# Fitting an antibody to a SAM domain protein

The surface this antibody covers is mostly helical, with short loops alongside, and it mixes oily side chains with lysines, an arginine and several acidic residues. It belongs to sterile alpha motif (SAM) domain-containing protein 12-like, from Clupeocephala.

Target sequence: MSLPKRVSLWTMEDVFDWVKEKHPYQKSVLQLAIVKHDISGPPLLMMGEHQLERMGVKGEHLQDILLDILRLRVQEKLENINIFSGEGFYSLLLKR

The binder is an antibody Fv, made of the variable domains of a heavy chain (HC) and a light chain (LC).

Starting design: VH: EVQLVESGGGLVQPGRSLRLSCTASGFTLSGYLMSWVRQAPGKGLEWVAEIIKNKNFIHTEYAESVKGRFTISRDDSKSIVYLQMNSLRTEDTALYYCTRDDLDIDDDGRLVYLGMGVWGKGTTVTVSS VL: DIQMTQSPSSVSASVGDRVTITCRASQSIGDNLNWYQQKPGKAPKLLIYAASSLLSGVPSRFSGSGSGTDFTLTISSLQPEDFASYFCQQTVPDPRTFGGGTKVEME

Predicted starting complex, target first:
């Protein structure tokens, strides 16, 4: 088992793999949108409700995808805190 | 005019191989989702494999019935999509179509998935002793 | 995989008739349902996407309806060029699957 790659370093293939794992019901529309707009990790982190709607994502799938993107943003922010704070000390403190 | 033309079908014995070709014209393959769909005689349609590729991304998928035996690929410089079919079985007998998935943009500027908007005329594969 | 059950398997009809074809998905697919027309010896042709949206150039006598599991294609007044087989296809989730087809033939 390996640690996940930082989302800011994700390629389009990493983004597609994430979509396939987390949102298989939207795979067909999202894979076309990923390729059309060259969506790698950094653009994915910036997506909100309006961007997803413009990509053709609908209904309950929209909220699920948006929630998972918000989780990725939180994960990326926590990685930034670890970098600035010295990973050993502050990661032990934050695990509570 | 957008066109897809399949070739390479024929009569083969079980266990043999064939390679199908789909020649695309009127558009550039890069960025399009291309598929093979087959239709057994007197039967319905079955999706077989798909490939999508641009400079930064490649993805392929296969139906479970062909996984491990068939390989989809493409040569963008020649505008050809290939289906390499190994270890052929009698149940692979079908008319094989090449397809392109299409997108549109609605009045609000949103992407709309249309489905398989472009089809070739197909090439027949017969697997028989 | 989603099983698409299409009925009837065939229907005999005359020019001017109203023809209705149904398609049922084994689980909810929302509006992710396409309809294709296939004339004898020809490749399928996309008619309707997203359950009810007509592709540009498709005559208005064709209409689609339904969502969830039950879908209908209707030809309001059958024309000579409409004698063909019709297939539904679900487009999400993967793998995309087709109905078994309905042959509309001249009485």
């Amino acid at each position: 088992m390996s640690l996940p790659k930082r989302v800011s370093l994700w390629t389009m293939e990493d983004v597609f793999d994430w979509v396939k794992e987390k949102h298989p019901y939207q795979k067909s529309v999202l894979q076309l949108a990923i390729v059309k707009h060259d969506i790698s990790g950094p653009p994915l982190l910036m997506m909100g409700e309006h961007q997803l709607e413009r990509m053709g994502v609908k209904g309950e799938h929209l909220q699920d995808i948006l929630l998972d993107i918000l989780r990725l943003r939180v994960q990326e922010k926590l990685e930034n805190i670890n970098i600035f704070s010295g990973e050993g000390f502050y990661s032990l403190l934050l695990k509570r | 005019e957008v066109q897809l033309v399949e070739s390479g079908g024929g009569l083969v014995q079980p266990g043999r191989s064939l390679r199908l070709s789909c020649t695309a014209s009127g558009f550039t393959l890069s960025g399009y989702l291309m598929s093979w769909v087959r239709q057994a005689p007197g039967k319905g349609l079955e999706w077989v494999a798909e490939i999508i590729k641009n400079k930064n991304f490649i993805h392929t998928e296969y139906a479970e019935s062909v996984k491990g035996r068939f390989t989809i690929s493409r040569d963008d410089s020649k505008s050809i999509v290939y289906l390499q079919m190994n270890s052929l079985r009698t149940e692979d007998t079908a008319l094989y179509y090449c397809t392109r998935d299409d997108l549109d943009i609605d009045d609000d500027g949103r992407l709309v998935y249309l489905g398989m908007g472009v089809w070739g005329k197909g090439t027949t594969v017969t697997v028989s002793s | 995989d989603i099983q698409m059950t299409q009925s009837p398997s065939s229907v005999s009809a005359s020019v001017g008739d109203r023809v209705t074809i149904t398609c049922r998905a084994s689980q909810s697919i929302g509006d992710n349902l396409n309809w294709y027309q296939q004339k004898p010896g020809k490749a399928p042709k996309l008619l309707i996407y997203a359950a009810s949206s007509l592709l540009s150039g498709v005559p208005s006598r064709f209409s689609g309806s339904g969502s969830g599991t039950d879908f209908t294609l209707t030809i309001s007044s059958l024309q000579p060029e409409d004698f063909a087989s019709y297939f539904c296809q679900q487009t999400v989730p993967d793998p995309r699957t087709f109905g078994g087809g309905t042959k509309v033939e001249m009485e």

Numbering runs sequentially along each chain, without an antibody numbering scheme. Binder residues carry an HC or LC label, and the rest belong to the target. Each variant makes one substitution in the best design so far and is compared with it. All structures and binding effects here are computed predictions, not measurements.

## HC R110N

How does HC R110N, in CDR-H3, alter the interaction with the target?

Result: The predicted interaction is essentially unaltered.

Arginine rests against the target's E53 and R54, and so does asparagine, which suggests that this contact needs neither length nor positive charge. A salt bridge appears between LC D94 and K20 without a clear overall benefit. The starting design stays.

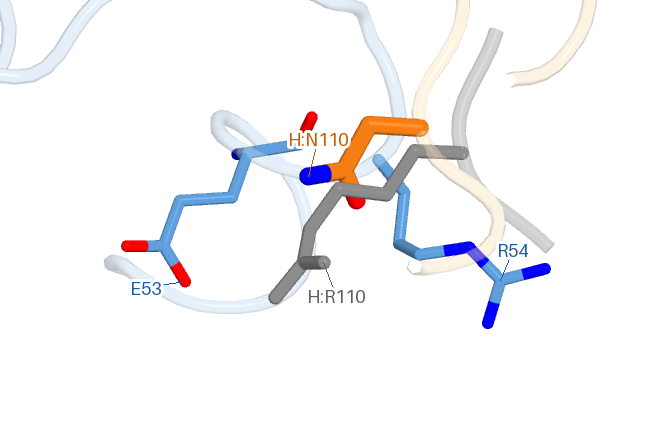
HC R110N, with the old side chain in gray, the new one in orange, and target residues E53 and R54 in blue. Throughout, dashed lines are the polar contacts of just the one model drawn; some don't hold up in repeat predictions, and the text doesn't count them.

## HC I58Y

How does HC I58Y, in CDR-H2, change the way the binder recognises the target?

Result: Predicted recognition improves.

Isoleucine only grazes E13, whereas the tyrosine residue hydrogen-bonds to it through its backbone. The ring may therefore help indirectly, by letting the main chain settle into a suitable position. Although HC D108 loses its backbone hydrogen bond to R54, the substitution is carried forward.

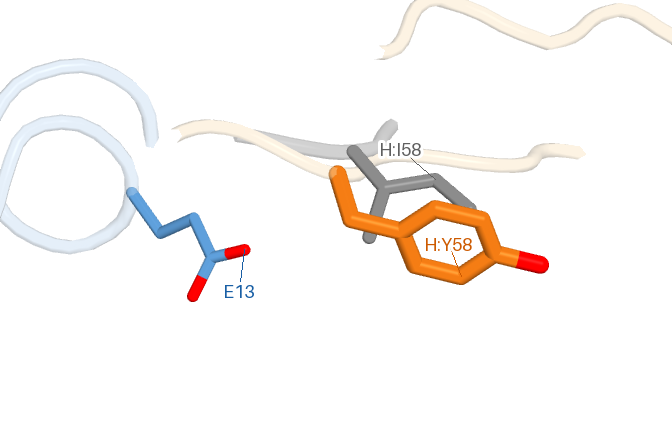
HC I58Y beside target residue E13.

## HC F57L

How does HC F57L, also in CDR-H2, compare with the best design so far?

Result: It is predicted to underperform.

Phenylalanine lies against M12, E13, F16 and V35. Leucine keeps all but V35, and the backbone bond from HC Y58 to E13 disappears too. HC I52 picks up F16, but the broad ring seems better able to span this largely hydrophobic patch. Phenylalanine stays.

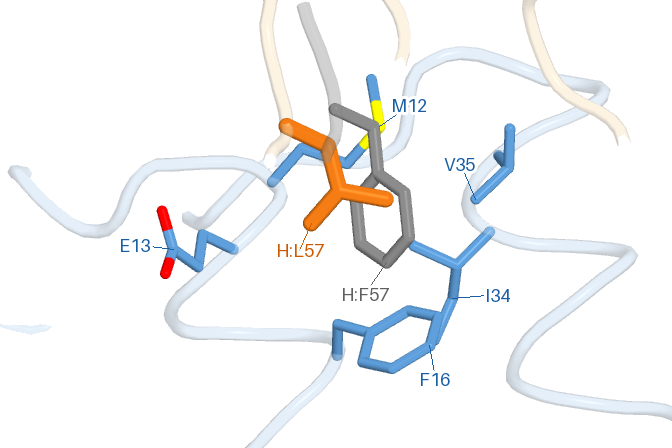
HC F57L among target residues M12, E13, F16, I34 and V35.

## HC H59F

Suppose CDR-H2 takes on HC H59F. Would that be an upgrade for binding?

Result: No, a predicted downgrade.

Histidine sits against F16, and phenylalanine touches both F16 and K20, so the contacts alone do not explain the decline. Perhaps a smaller, polar ring better suits a spot near a charged lysine. Histidine is retained.

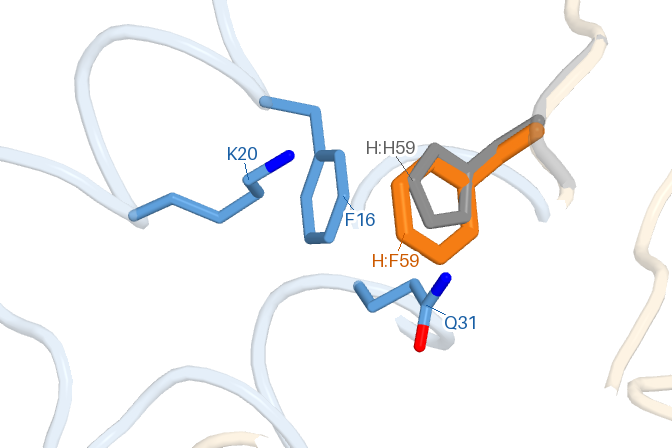
HC H59F with target residues F16, K20 and Q31.

## HC L111K

Up, down or flat: where does binding go after HC L111K in CDR-H3?

Result: Predicted binding goes sharply down.

Leucine nestles against A33, K36 and M55 while its backbone hydrogen-bonds to that of R54. The lysine variant cannot be placed reliably, so its contacts are unknown. A likely problem is the cost of burying a positive charge, particularly near K36 and R54. Leucine stays.

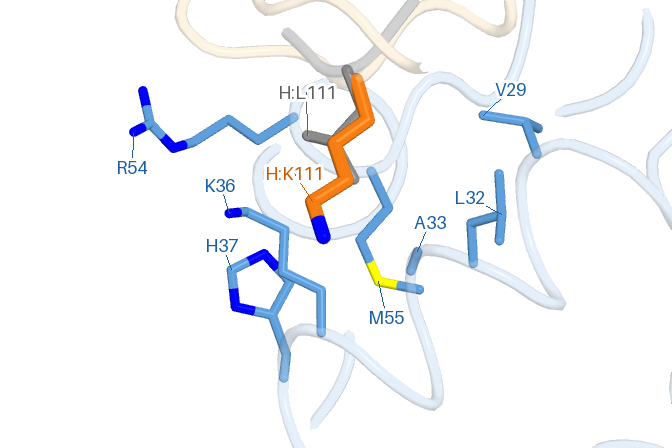
HC L111K laid onto the earlier design's pose, with target residues including A33, K36, R54 and M55.

## HC L33W

What effect does HC L33W, in CDR-H1, have on binding?

Result: Strongly unfavourable, with modelled binding much weaker.

Leucine only brushes Q31 and L32, but light contact need not mean spare room. With tryptophan, no trustworthy bound arrangement emerges. Its large double ring may crowd the target helix or neighbouring binder loops, and the substitution is dropped.

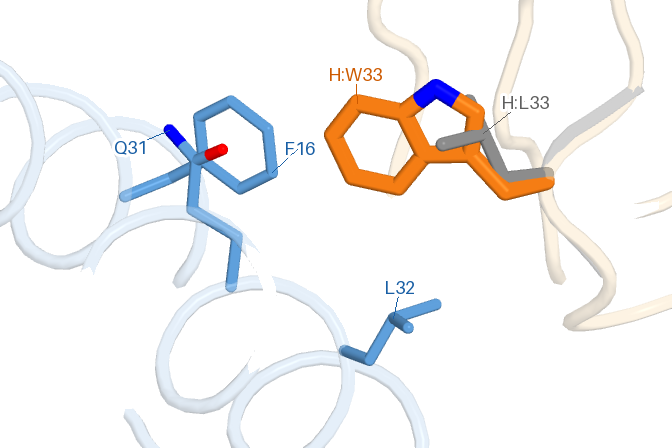
HC L33W near target residues F16, Q31 and L32.

## LC V92I

What does LC V92I, in CDR-L3, do to the interaction?

Result: The computed interaction is diminished.

Isoleucine keeps valine's contact with Y25 and also reaches V29. Elsewhere, HC F57 meets Q31 and LC D94 gains a hydrogen bond to the target's S28, while LC T91 loses its backbone bond to that serine. The extra bulk may nudge the loop at a cost that the new contacts do not repay. Valine stays.

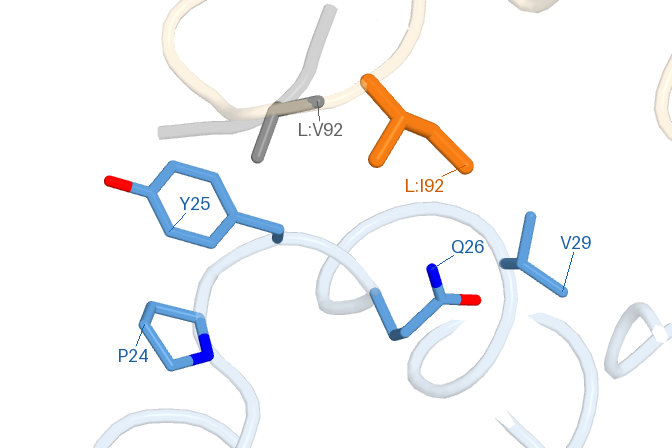
LC V92I with target residues P24, Y25, Q26 and V29.

## LC T91G

How does recognition respond to LC T91G, also in CDR-L3?

Result: Recognition is predicted to worsen.

Both residues make the same backbone hydrogen bond to the target's S28, so the contacts offer no explanation. Threonine's side chain may support the loop's shape in a way glycine cannot. Threonine is kept.

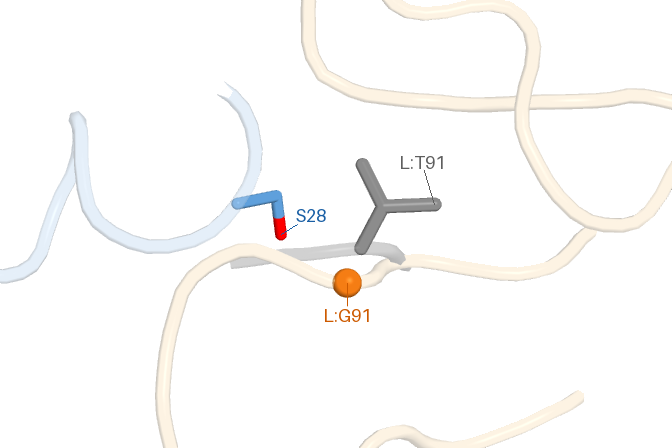
LC T91G beside target residue S28.

## HC Y58V

How does HC Y58V, back in CDR-H2, fare against the best design so far?

Result: It is expected to bind less well.

The backbone bond to E13 gives way to a glancing contact, much as with the original isoleucine. HC N54 gains a hydrogen bond to D38, apparently too little to compensate. Valine and isoleucine both branch close to the main chain, which may disfavour the geometry that tyrosine allows. Tyrosine stays.

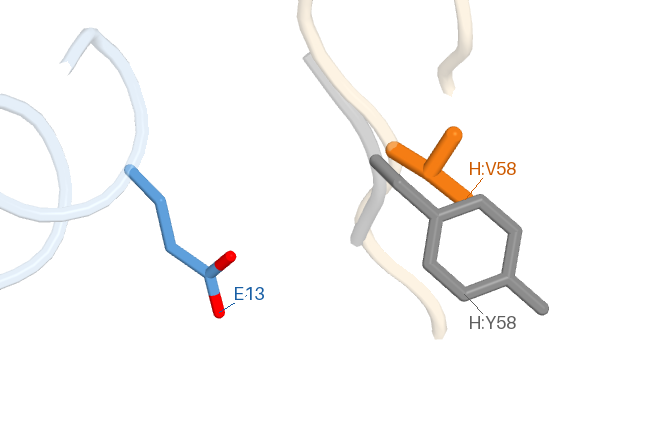
HC Y58V beside target residue E13.

## LC D31L

Would swapping LC D31L into CDR-L1 be an upgrade?

Result: No, it is modelled as a downgrade.

Aspartate forms a salt bridge with K58. Leucine has no charge to offer and finds no lasting contact with the target. Losing that pairing probably explains the decline, despite a new contact between HC H59 and K20. Aspartate remains.

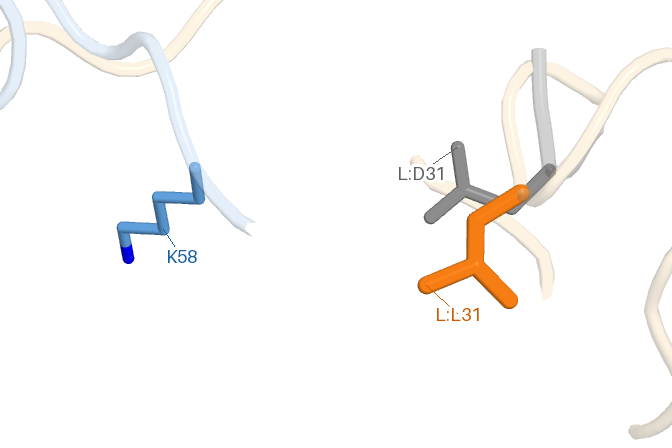
LC D31L beside target residue K58.

## HC L33F

Is binding up, down or flat after HC L33F in CDR-H1?

Result: Down, in the prediction.

Where leucine lightly touches Q31 and L32, phenylalanine leaves the bound arrangement uncertain. The penalty is smaller than with tryptophan, consistent with a tight space in which larger rings cost more. Leucine is kept.

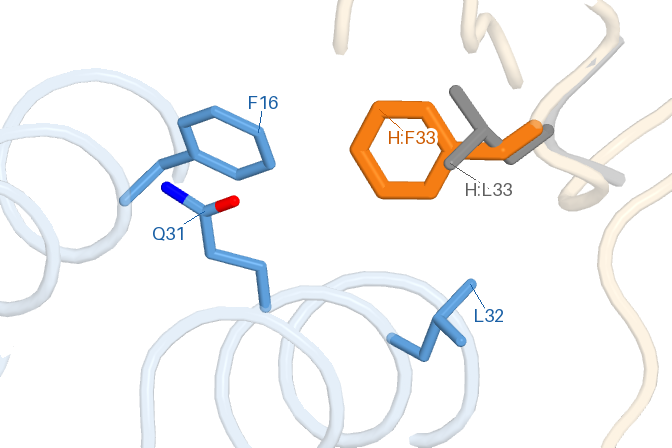
HC L33F near target residues F16, Q31 and L32.

## HC I105E

How is binding affected by HC I105E in CDR-H3?

Result: Favourably, as predicted binding improves.

Isoleucine and glutamate both make only marginal contact with K36, so no new bond accounts for the gain. Glutamate may benefit from longer-range attraction to the lysine, or be more comfortable facing water. It joins HC I58Y in the best design so far.

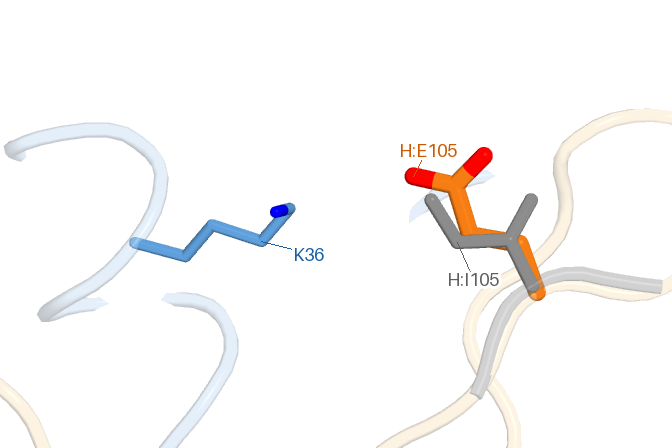
HC I105E near target residue K36.

## HC L103E

How does HC L103E, in the same loop, alter the interaction?

Result: The modelled interaction weakens.

Leucine presses against the target's L32. Glutamate trades that for a salt bridge with K36, and HC Y113 loses touch with V29. HC E105 also bridges to K36 and HC F57 reaches I34, yet these gains apparently cannot replace the hydrophobic packing. Charged groups must shed water to pair up, which can cancel much of their attraction. Leucine stays.

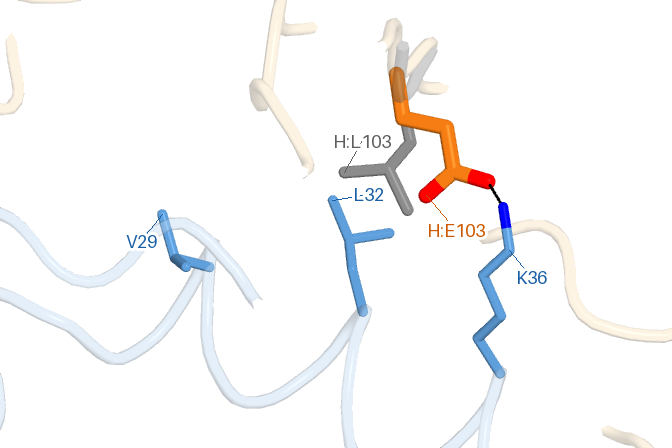
HC L103E with target residues V29, L32 and K36.

## LC P93G

What happens to recognition with LC P93G in CDR-L3?

Result: Recognition is predicted to improve.

Proline leans on Y25, whereas glycine makes a backbone hydrogen bond to K27. The backbone of LC V92 also bonds to K27, and LC S28 gains a hydrogen bond to Y25, although LC D94 loses its packing against K27. Replacing proline frees a backbone NH and widens the range of main-chain angles, which plausibly lets the loop fit more closely. Glycine is carried forward.

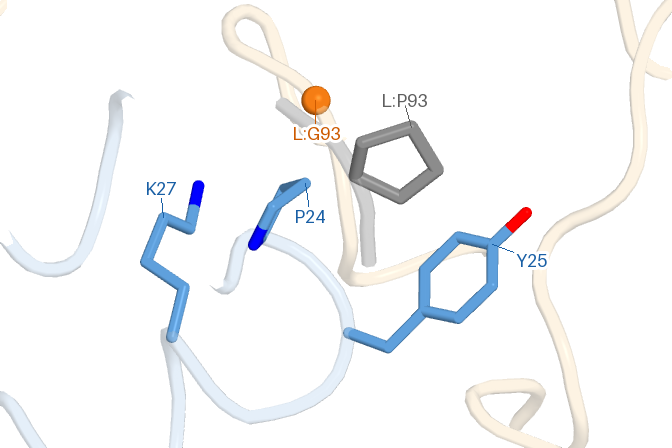
LC P93G with target residues P24, Y25 and K27.

## HC Y113K

How does HC Y113K, in CDR-H3, measure up to the best design so far?

Result: It is predicted to fall far short.

Tyrosine covers the target's S28, V29 and L32, and lysine misses V29. LC G93 also loses its backbone bond to K27 and LC D31 its packing against K58, while HC I52 gains contact with Q31. A flexible, charged side chain is probably a poor cover for this oily stretch of helix, and the disturbance appears to spread to the light chain. Tyrosine stays.

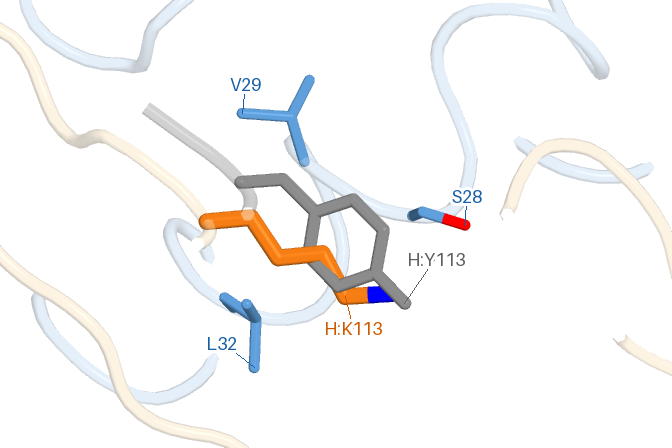
HC Y113K with target residues S28, V29 and L32.

## HC I58Y, HC I105E and LC P93G together

The best design overall carries these three substitutions. It is predicted to bind far better than the starting design, and its interface is modelled with confidence.

Final design: VH: EVQLVESGGGLVQPGRSLRLSCTASGFTLSGYLMSWVRQAPGKGLEWVAEIIKNKNFYHTEYAESVKGRFTISRDDSKSIVYLQMNSLRTEDTALYYCTRDDLDEDDDGRLVYLGMGVWGKGTTVTVSS VL: DIQMTQSPSSVSASVGDRVTITCRASQSIGDNLNWYQQKPGKAPKLLIYAASSLLSGVPSRFSGSGSGTDFTLTISSLQPEDFASYFCQQTVGDPRTFGGGTKVEME

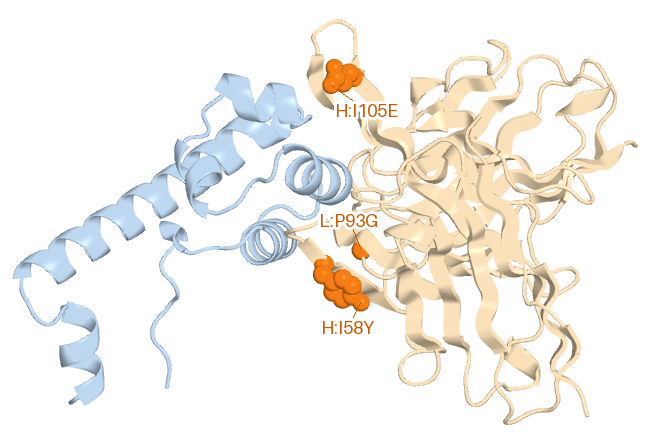
The whole final complex, with the target in pale blue, the binder in pale orange, and side chains that differ from the start as orange spheres.

## What this target wants from a binder

The predictions favor hydrophobic cover for the target's helices: aromatic rings at HC 57 over M12, F16 and V35 and at HC 113 over V29 and L32, with leucines at HC 103 against L32 and at HC 111 against A33 and M55.

Around that core, they favor acidic residues near lysines, with aspartate at LC 31 pairing with K58 and glutamate at HC 105 close to K36. Backbone hydrogen bonds also appear to matter, from tyrosine at HC 58 to E13 and from glycine at LC 93 to K27. HC 110 accepts either arginine or asparagine.

The predictions argue against putting charge into the hydrophobic contacts, above all lysine at HC 111 or HC 113, and against large rings at HC 33. They also prefer histidine to phenylalanine at HC 59, threonine to glycine at LC 91, and valine to isoleucine at LC 92. On this surface, extra contacts alone do not reliably improve predicted binding.